# Exploring a nanobody interface with PhnB

Our target is the PhnB protein from Actinomadura.

Target sequence: MNLFPKLVVDDASRAVEFYTTVLGLQETERFETPDEKIVHVRLVHGDVQLTLKDEDAVDAGPTALGLDRSPVIINLDVADPDAVASRMEAGGATVIYPVEDHPYGRMGRLRDPFGHVWIVRRLDGG

Starting nanobody, numbered sequentially along the chain: QVQLQESGGGLVQAGGSLRLSCAASGSVISGGLVGWYRQAPGKQREFVAISYIGRPNYAGSVKGRFTISRDNAKNTVYLQMNSLEPEDTAVYYCNVRRGSGEYWGQGTQVTVSA

Co-folded model of the target and the binder:
């Protein structure tokens, strides 16, 4: 059984550039309409999968940009949450909570440029 | 394959300045996420400065003293290091991310004497 999200965004080509550059994901498949809307793109890193699509009037939307708060928070466990969060911010993400030590680990929370909210946490013990 | 070459490291007295350069063999600096990292003996590598499409980010320990910049025409990234302290002693590495590509330099030693 495999479980992974499909994120709906206002510009999936720009989102691919952000997630590949900032998170180090690699594009492995893409399906577009004739007018170059992305209906599916898969990004991977090891066993991690993230998929994206453009918003459309029929199938998917609105994007997370239209919400005051995200109904979904994505957990991302990484070796260096400070570096990852800094790359996200440099790419246009907004810091909700800075990366800090908490009783339950080192973590922060960011909203990416497409409105999706991420918890970036240190991977415990590896 | 893209290669990164750091230069400008060396020995400097506390309070001094150095400018590190990182030249890329391929056209990856324009539109890339560029950064400087450092590793002191016995410590984990830590980020120093990162620049992409927004405002540059700095580690708290270097903010106000270090400045990252780039020259897209020369395909080069810089780190201006001012008011150097002995705690800044480390090997400094250049990093570039572009799409799914990630590139590292071999590192340049910076040693700050008291």
């Amino acid at each position: 059984m495999n479980l992974f999200p499909k994120l709906v965004v206002d510009d999936a080509s720009r989102a691919v550039e952000f997630y590949t550059t900032v998170l180090g994901l690699q594009e492995t498949e893409r399906f577009e309409t004739p007018d170059e809307k992305i209906v599916h793109v898969r990004l991977v890193h090891g066993d991690v999968q993230l998929t994206l699509k453009d918003e459309d009037a029929v199938d998917a939307g609105p994007t997370a940009l239209g919400l005051d708060r995200s109904p979904v928070i994505i957990n991302l466990d990484v070796a260096d949450p400070d570096a990852v969060a800094s790359r996200m911010e440099a790419g246009g993400a907004t810091v909700i909570y800075p990366v800090e030590d908490h009783p339950y680990g080192r973590m922060g929370r960011l909203r990416d440029p497409f409105g999706h909210v991420w918890i970036v946490r240190r991977l415990d013990g590896g | 394959q893209v290669q990164l070459q750091e230069s400008g490291g060396g020995l400097v007295q506390a309070g001094g300045s150095l400018r590190l350069s990182c030249a890329a063999s391929g056209s990856v600096i324009s539109g890339g996420l560029v950064g400087w990292y450092r590793q002191a003996p016995g410590k984990q590598r830590e980020f120093v400065a990162i620049s992409y499409i927004g405002r540059p980010n700095y580690a708290g320990s270097v903010k106000g003293r270090f400045t990252i910049s780039r020259d897209n025409a020369k395909n080069t990234v810089y780190l201006q290091m001012n008011s150097l302290e002995p705690e800044d002693t480390a090997v400094y590495y250049c990093n570039v991310r572009r799409g799914s590509g990630e590139y590292w330099g071999q590192g340049t030693q910076v040693t700050v004497s008291a």

Every structure and binding effect here is computed rather than measured, and would need confirming by experiment.

## 1. I53V and S100G

We begin with binder I53, in CDR2, which touches target G91 and shares a backbone hydrogen bond with A90. Binder S100, in CDR3, rests against target Q26.

This variant's engagement with the target likely fades, so the starting design remains the current lead. V53 keeps the same contacts, while G100 only grazes its neighbors. Losing the packing against Q26 may be the cost, though the edits are not tested apart.

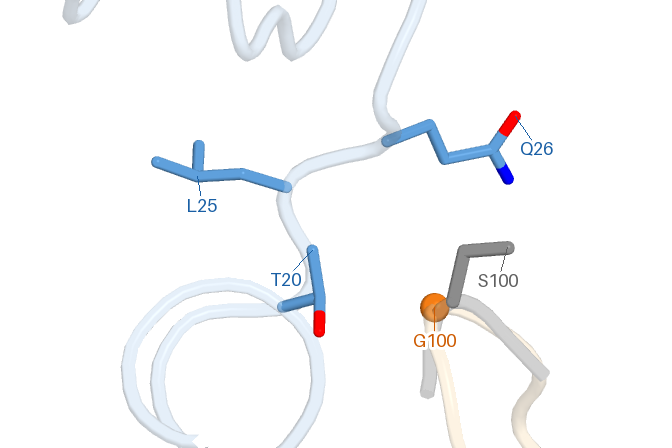
S100G near target T20, L25 and Q26, with the old side chain gray, the new one orange and the target blue. Dashes in these pictures mark polar contacts in a single prediction; the text goes by what most predictions agree on, which may be fewer bonds.

## 2. I50P and Y52E

Both edits fall in CDR2. I50 sits against target S86 and R87, while Y52 spans two target helices, touching T21, V22, A90 and G91.

My guess is that this pair greatly weakens binding. No reliable pose emerges. Proline may distort the binder's strand, and glutamate brings charge to a largely nonpolar patch.

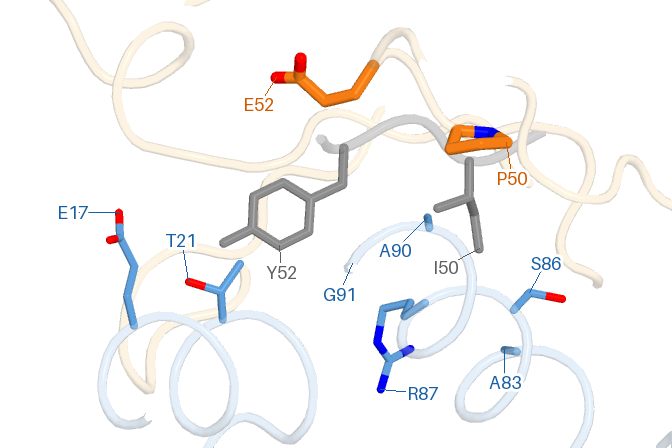
Y52E and I50P overlaid on the earlier pose, near target T21, S86, R87 and A90.

## 3. Y52S and S100R

Now the ring spanning those helices becomes a small serine, and the serine beside target Q26 becomes a long, charged arginine.

The predicted call is much weaker binding than the current lead's. The model cannot place the binder confidently, perhaps because serine leaves the ring's space empty.

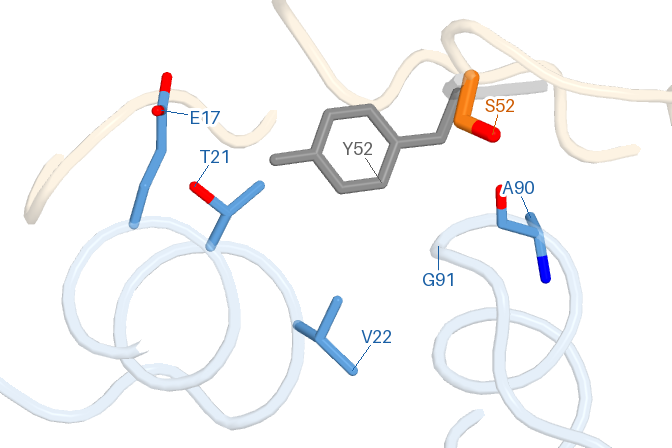
Y52S overlaid on the earlier pose, near target T21, V22, A90 and G91.

## 4. N57V and R98H

N57, in CDR2, packs against target S86 and E89, hydrogen bonding to E89 and to the backbone of S86. R98, in CDR3, only brushes target T21.

For this pair, predicted binding improves, and the variant becomes the current lead. V57 gives up the hydrogen bonds but packs against target S86, E89 and now A90, while H98 makes no lasting contact. A nonpolar fit may be worth more here than hydrogen bonds that compete with water, although removing the arginine could also help.

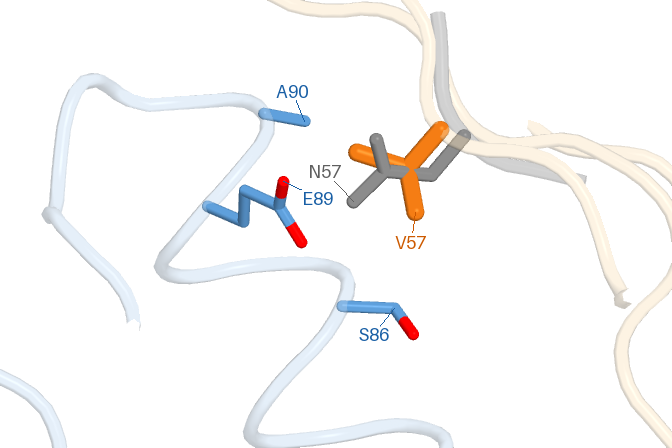
N57V beside target S86, E89 and A90.

## 5. R55P and R97M

R55, in CDR2, grazes target A90. R97, in CDR3, touches target T21 and R87, putting two positive charges close together.

Engagement likely intensifies, and we carry both edits into the current lead. M97 keeps the T21 contact, P55 still only grazes A90, and the binder's framework Y37 now meets target A83. Relief of charge repulsion is a plausible reason, though proline may also steady CDR2.

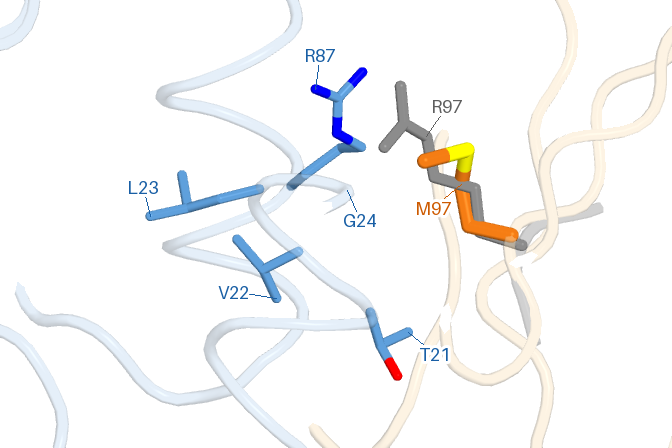
R97M near target T21, V22 and R87.

## 6. I53S and V57N

Here we shrink I53, which lies against target A90 and G91, and return V57, against target S86, E89 and A90, to asparagine.

I expect these edits to weaken binding sharply. There is no trustworthy pose. Asparagine sat comfortably at the starting interface, so the reversal alone seems an incomplete explanation; losing the branched side chain at 53 may matter too.

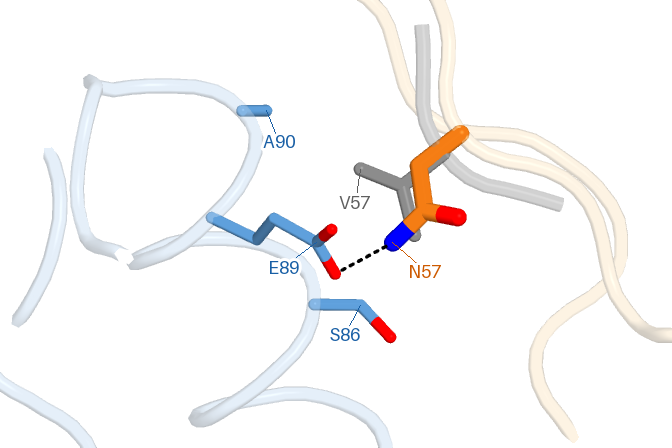
V57N beside target S86, E89 and A90.

## 7. Y52L and G54F

Leucine replaces the tyrosine across the two target helices. Phenylalanine replaces G54, whose backbone hydrogen bonds to that of target A90.

Relative to the current lead, the computed verdict is far weaker binding, with no dependable pose. Leucine lacks the ring's broad face, and a bulky residue at 54 could crowd the close backbone approach.

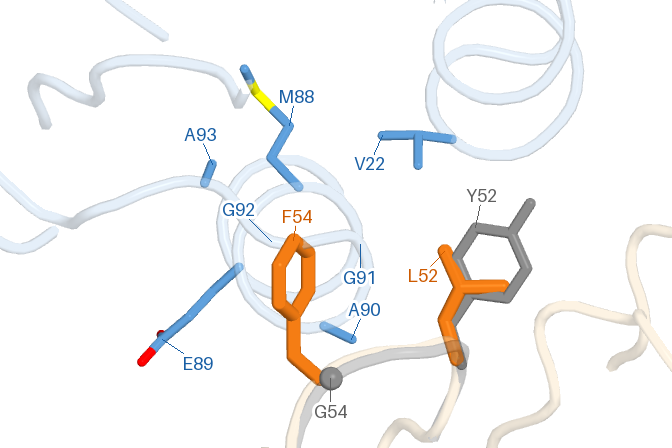
Y52L and G54F overlaid on the earlier pose, near target V22, A90, G91 and G92.

## 8. Y52S and S100T

Serine again replaces the ring over target T21, V22, A90 and G91, this time with a modest change beside target Q26.

As for predicted binding, it suffers badly, and the binder finds no convincing position. Two different partner edits give the same result, which casts suspicion on Y52S.

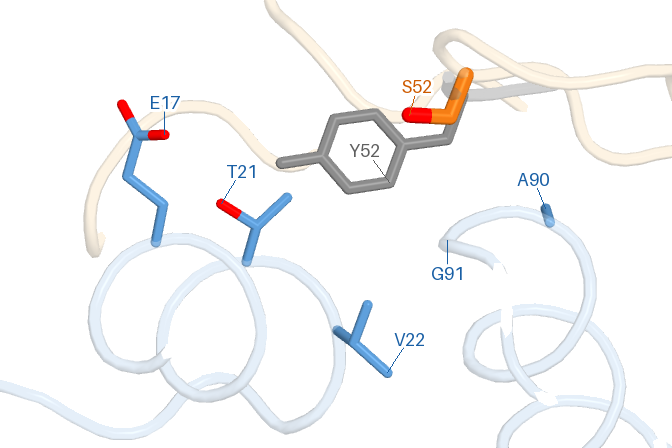
Y52S overlaid on the earlier pose, near target T21, V22, A90 and G91.

## 9. I50V and I53P

We trim one carbon from I50, against target S86 and R87, and put proline at 53, where the backbone bonds to target A90.

Engagement likely falls away steeply, leaving no credible pose. Proline has no backbone NH and restricts the loop's shape, so it may disrupt the pairing with A90. Valine could also loosen the packing.

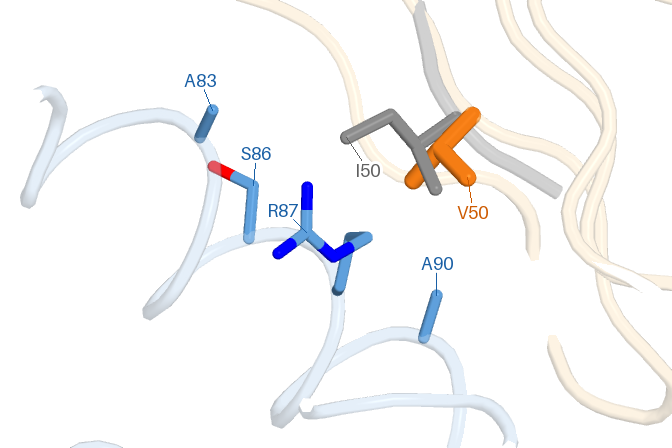
I50V overlaid on the earlier pose, near target A83, S86, R87 and A90.

## 10. Y52F and G99R

This time Y52 keeps its ring across the helices and loses only its hydroxyl. G99, in CDR3, lightly touches target T20 and T21.

My prediction is much weaker binding. F52 keeps all of tyrosine's packing partners. R99 forms salt bridges with target E17 and E27 but also approaches the positive R30. Binder M97 gains target R87, while binder L33 loses target T21 and S100 loses Q26. New salt bridges evidently guarantee nothing: arginine may shift the loops, or the hydroxyl may matter in ways these contacts miss.

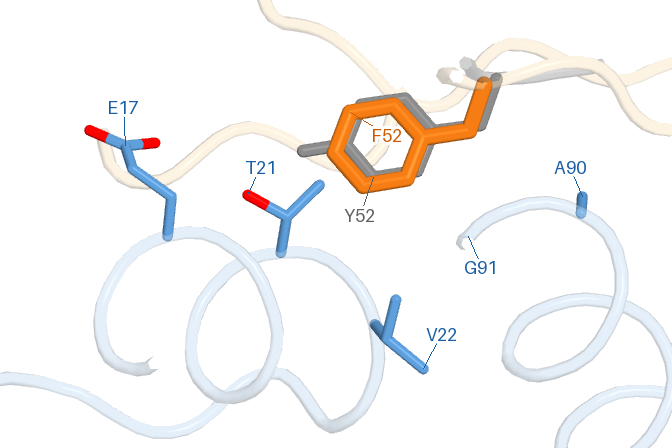
Y52F near target T21, V22, A90 and G91.

## 11. I50L and Y52R

I50, against target S86 and R87, changes its branching, and the neighboring ring over target V22 and A90 becomes arginine.

The modelled call is far weaker binding than the current lead's. No pose is convincing. Arginine probably suits the nonpolar patch poorly and could be repelled by target R87.

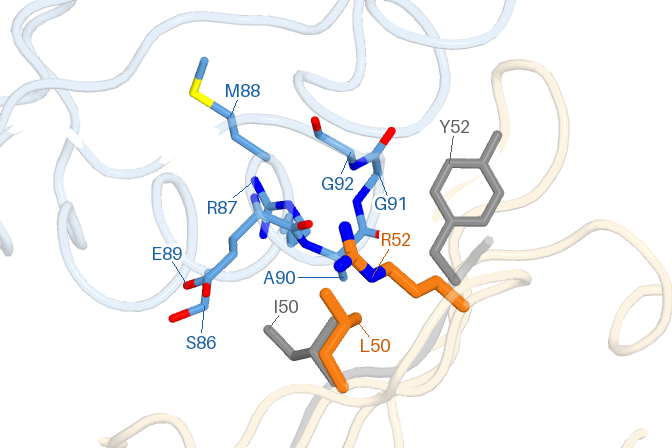
Y52R and I50L overlaid on the earlier pose, near target S86, R87, A90 and G91.

## 12. V57T and M97F

Threonine adds a hydroxyl where V57 meets target S86, E89 and A90. Phenylalanine replaces the flexible M97 against target T21.

With these edits, predicted binding suffers greatly, and the placement becomes uncertain. Threonine may spoil a nonpolar contact, or the rigid ring may not fit where methionine can bend.

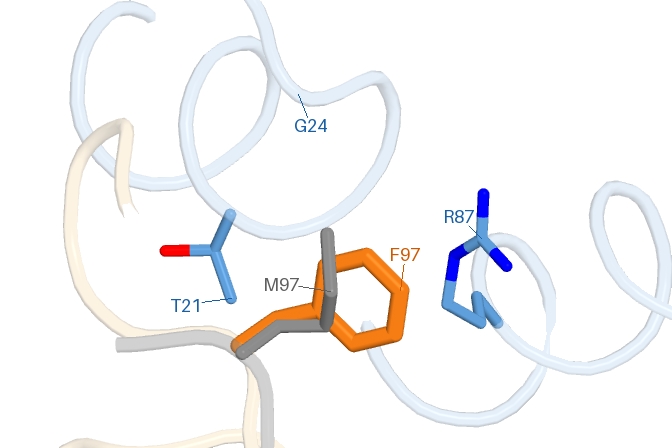
M97F near target T21, G24 and R87.

## 13. G54S and S100M

G54, backbone-bonded to target A90, gains a small side chain, while S100, against target Q26, gains a longer one.

Engagement likely holds about steady, and we keep the current lead. S54 retains the backbone bond, packs against A90 and adds a hydrogen bond to the backbone of target G92. M100 only skims Q26. Binder M97 picks up target R87, while L33 loses target T21. The gains and losses may simply cancel.

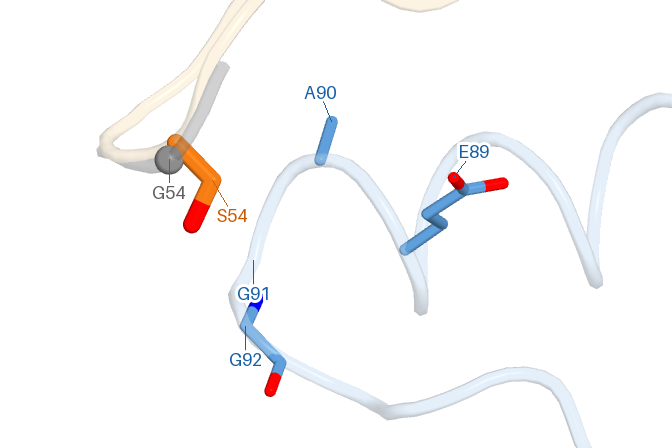
G54S beside target E89, A90, G91 and G92.

## 14. L33P and M97T

L33, in CDR1, nestles against target T21, V22 and R87. M97 touches that same T21.

I expect this pair to weaken binding severely. The model settles on no clear pose. Both replacements have less reach, which could leave the surface around T21 uncovered.

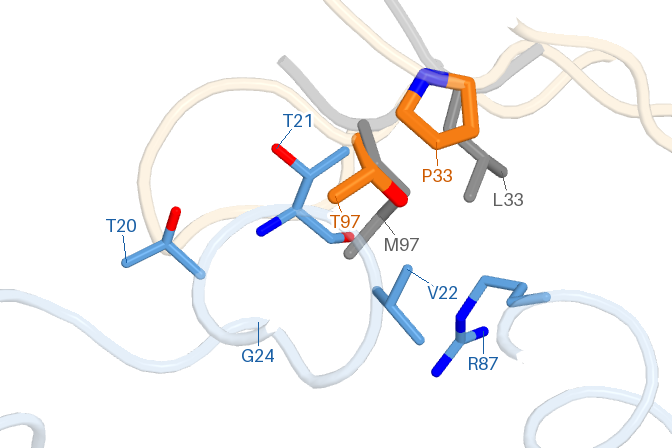
L33P and M97T overlaid on the earlier pose, near target T21, V22 and R87.

## 15. L33W and S100Y

Now we put large aromatics at both L33, against target T21, V22 and R87, and S100, against target Q26.

The predicted call is a large loss relative to the current lead, without a reliable pose. Tryptophan may be too big for leucine's space, though tyrosine could share the blame.

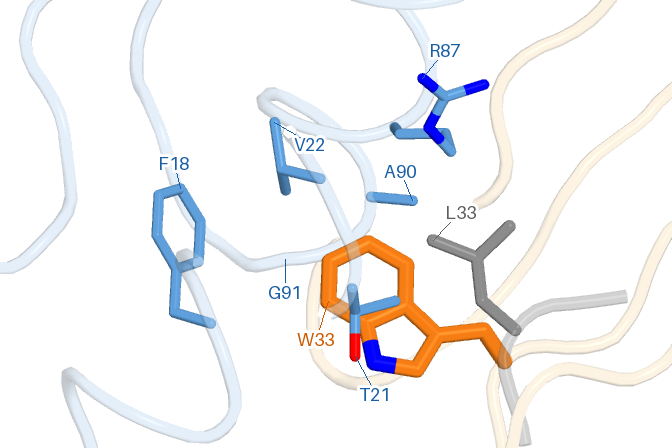
L33W near target T21, V22, R87 and A90.

## 16. L33I and M97E

Both original residues touch target T21. One becomes its isomer, and the other becomes an acid.

Here, computed binding suffers heavily, and no pose can be trusted. You might expect glutamate to welcome target R87, but nothing here shows that pairing. Burying a charge beside T21 could be costly, as could isoleucine's different branching.

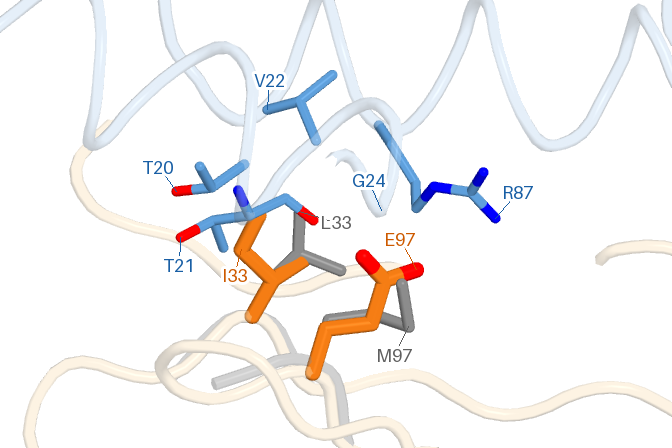
L33I and M97E overlaid on the earlier pose, near target T21, V22 and R87.

## 17. V57P and G99A

Proline replaces V57, against target S86, E89 and A90. Alanine replaces G99, which grazes target T20 and T21.

Engagement likely fades dramatically, and the binder's position is left unresolved. Both edits restrict the backbone, so either loop may lose a shape it needs.

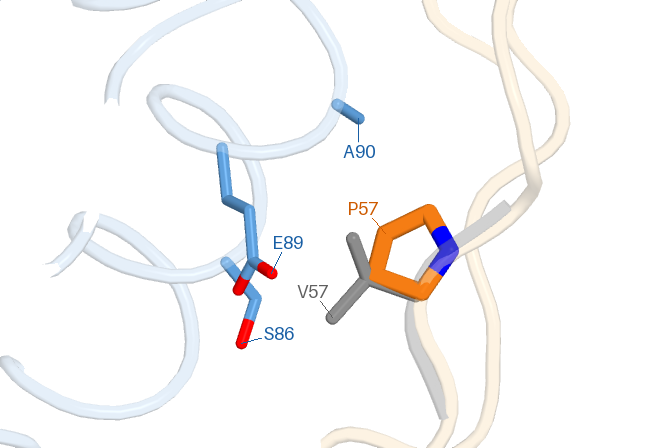
V57P overlaid on the earlier pose, near target S86, E89 and A90.

## 18. I53T and P56I

I53 touches target G91 and shares a backbone bond with A90. P56, also in CDR2, has no consistent target contact.

My guess is that this pair strengthens binding, and it becomes the current lead. T53 keeps the A90 bond and adds one to the backbone of target G91. I56 still makes no steady contact, but binder I50 now reaches target A90, and S100 hydrogen bonds to the backbone of target L25. Threonine combines branching with a hydroxyl, which may suit this helix end, while removing proline may let the loop settle.

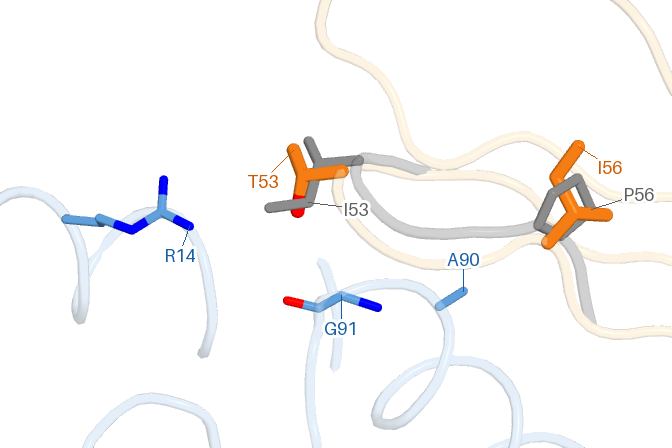
I53T and P56I with target R14, A90 and G91.

## 19. L33Y and V57K

Tyrosine replaces L33, against target T21, V22 and R87, and lysine replaces V57, against target S86, E89 and A90.

Against the current lead, the prediction is far weaker binding, with no believable pose. Tyrosine may crowd the site, and any attraction between lysine and E89 apparently cannot make up for what is lost.

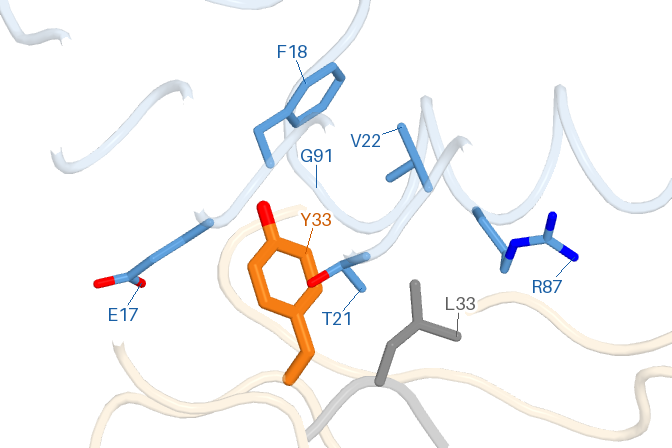
L33Y near target T21, V22 and R87.

## What this target wants

The best design comes from round 18. It carries I53T, R55P, P56I, N57V, R97M and R98H, has a confidently modelled interface, and is predicted to bind far better than the start.

Final nanobody: QVQLQESGGGLVQAGGSLRLSCAASGSVISGGLVGWYRQAPGKQREFVAISYTGPIVYAGSVKGRFTISRDNAKNTVYLQMNSLEPEDTAVYYCNVMHGSGEYWGQGTQVTVSA

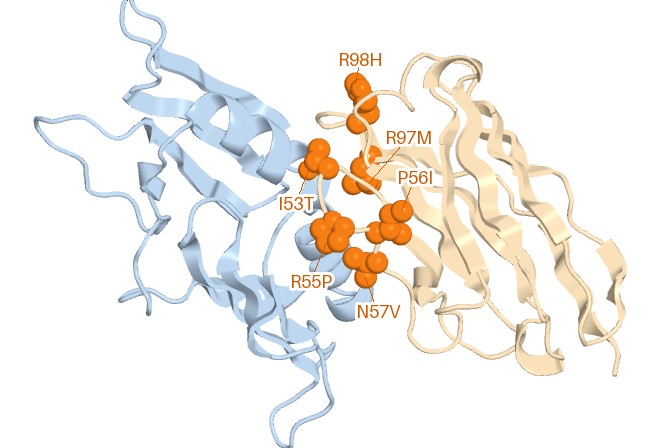
The final complex, with the target pale blue, the binder pale orange and the changed side chains as orange spheres.

The predictions favor snug, mostly nonpolar coverage of two target helices, one bearing T21 and V22, the other running from D82 to G91. Binder L33 and Y52 bridge them, while F47, I50 and V57 line the second. They also favor a flexible, uncharged M97 against target T21 and a small S100 beside target L25 and Q26.

At the second helix's end, the models favor backbone bonds from binder 53 and 54 to target A90, with threonine at 53 and glycine, or perhaps serine, at 54.

They argue against positive charge near target R87, bulk at binder 33 or 54, and proline at the contact positions tried. Every variant that replaces binder L33, I50, Y52, V57 or M97 is predicted to bind far worse. Since edits come in pairs, individual blame stays uncertain, but the predictions favor leaving that core intact.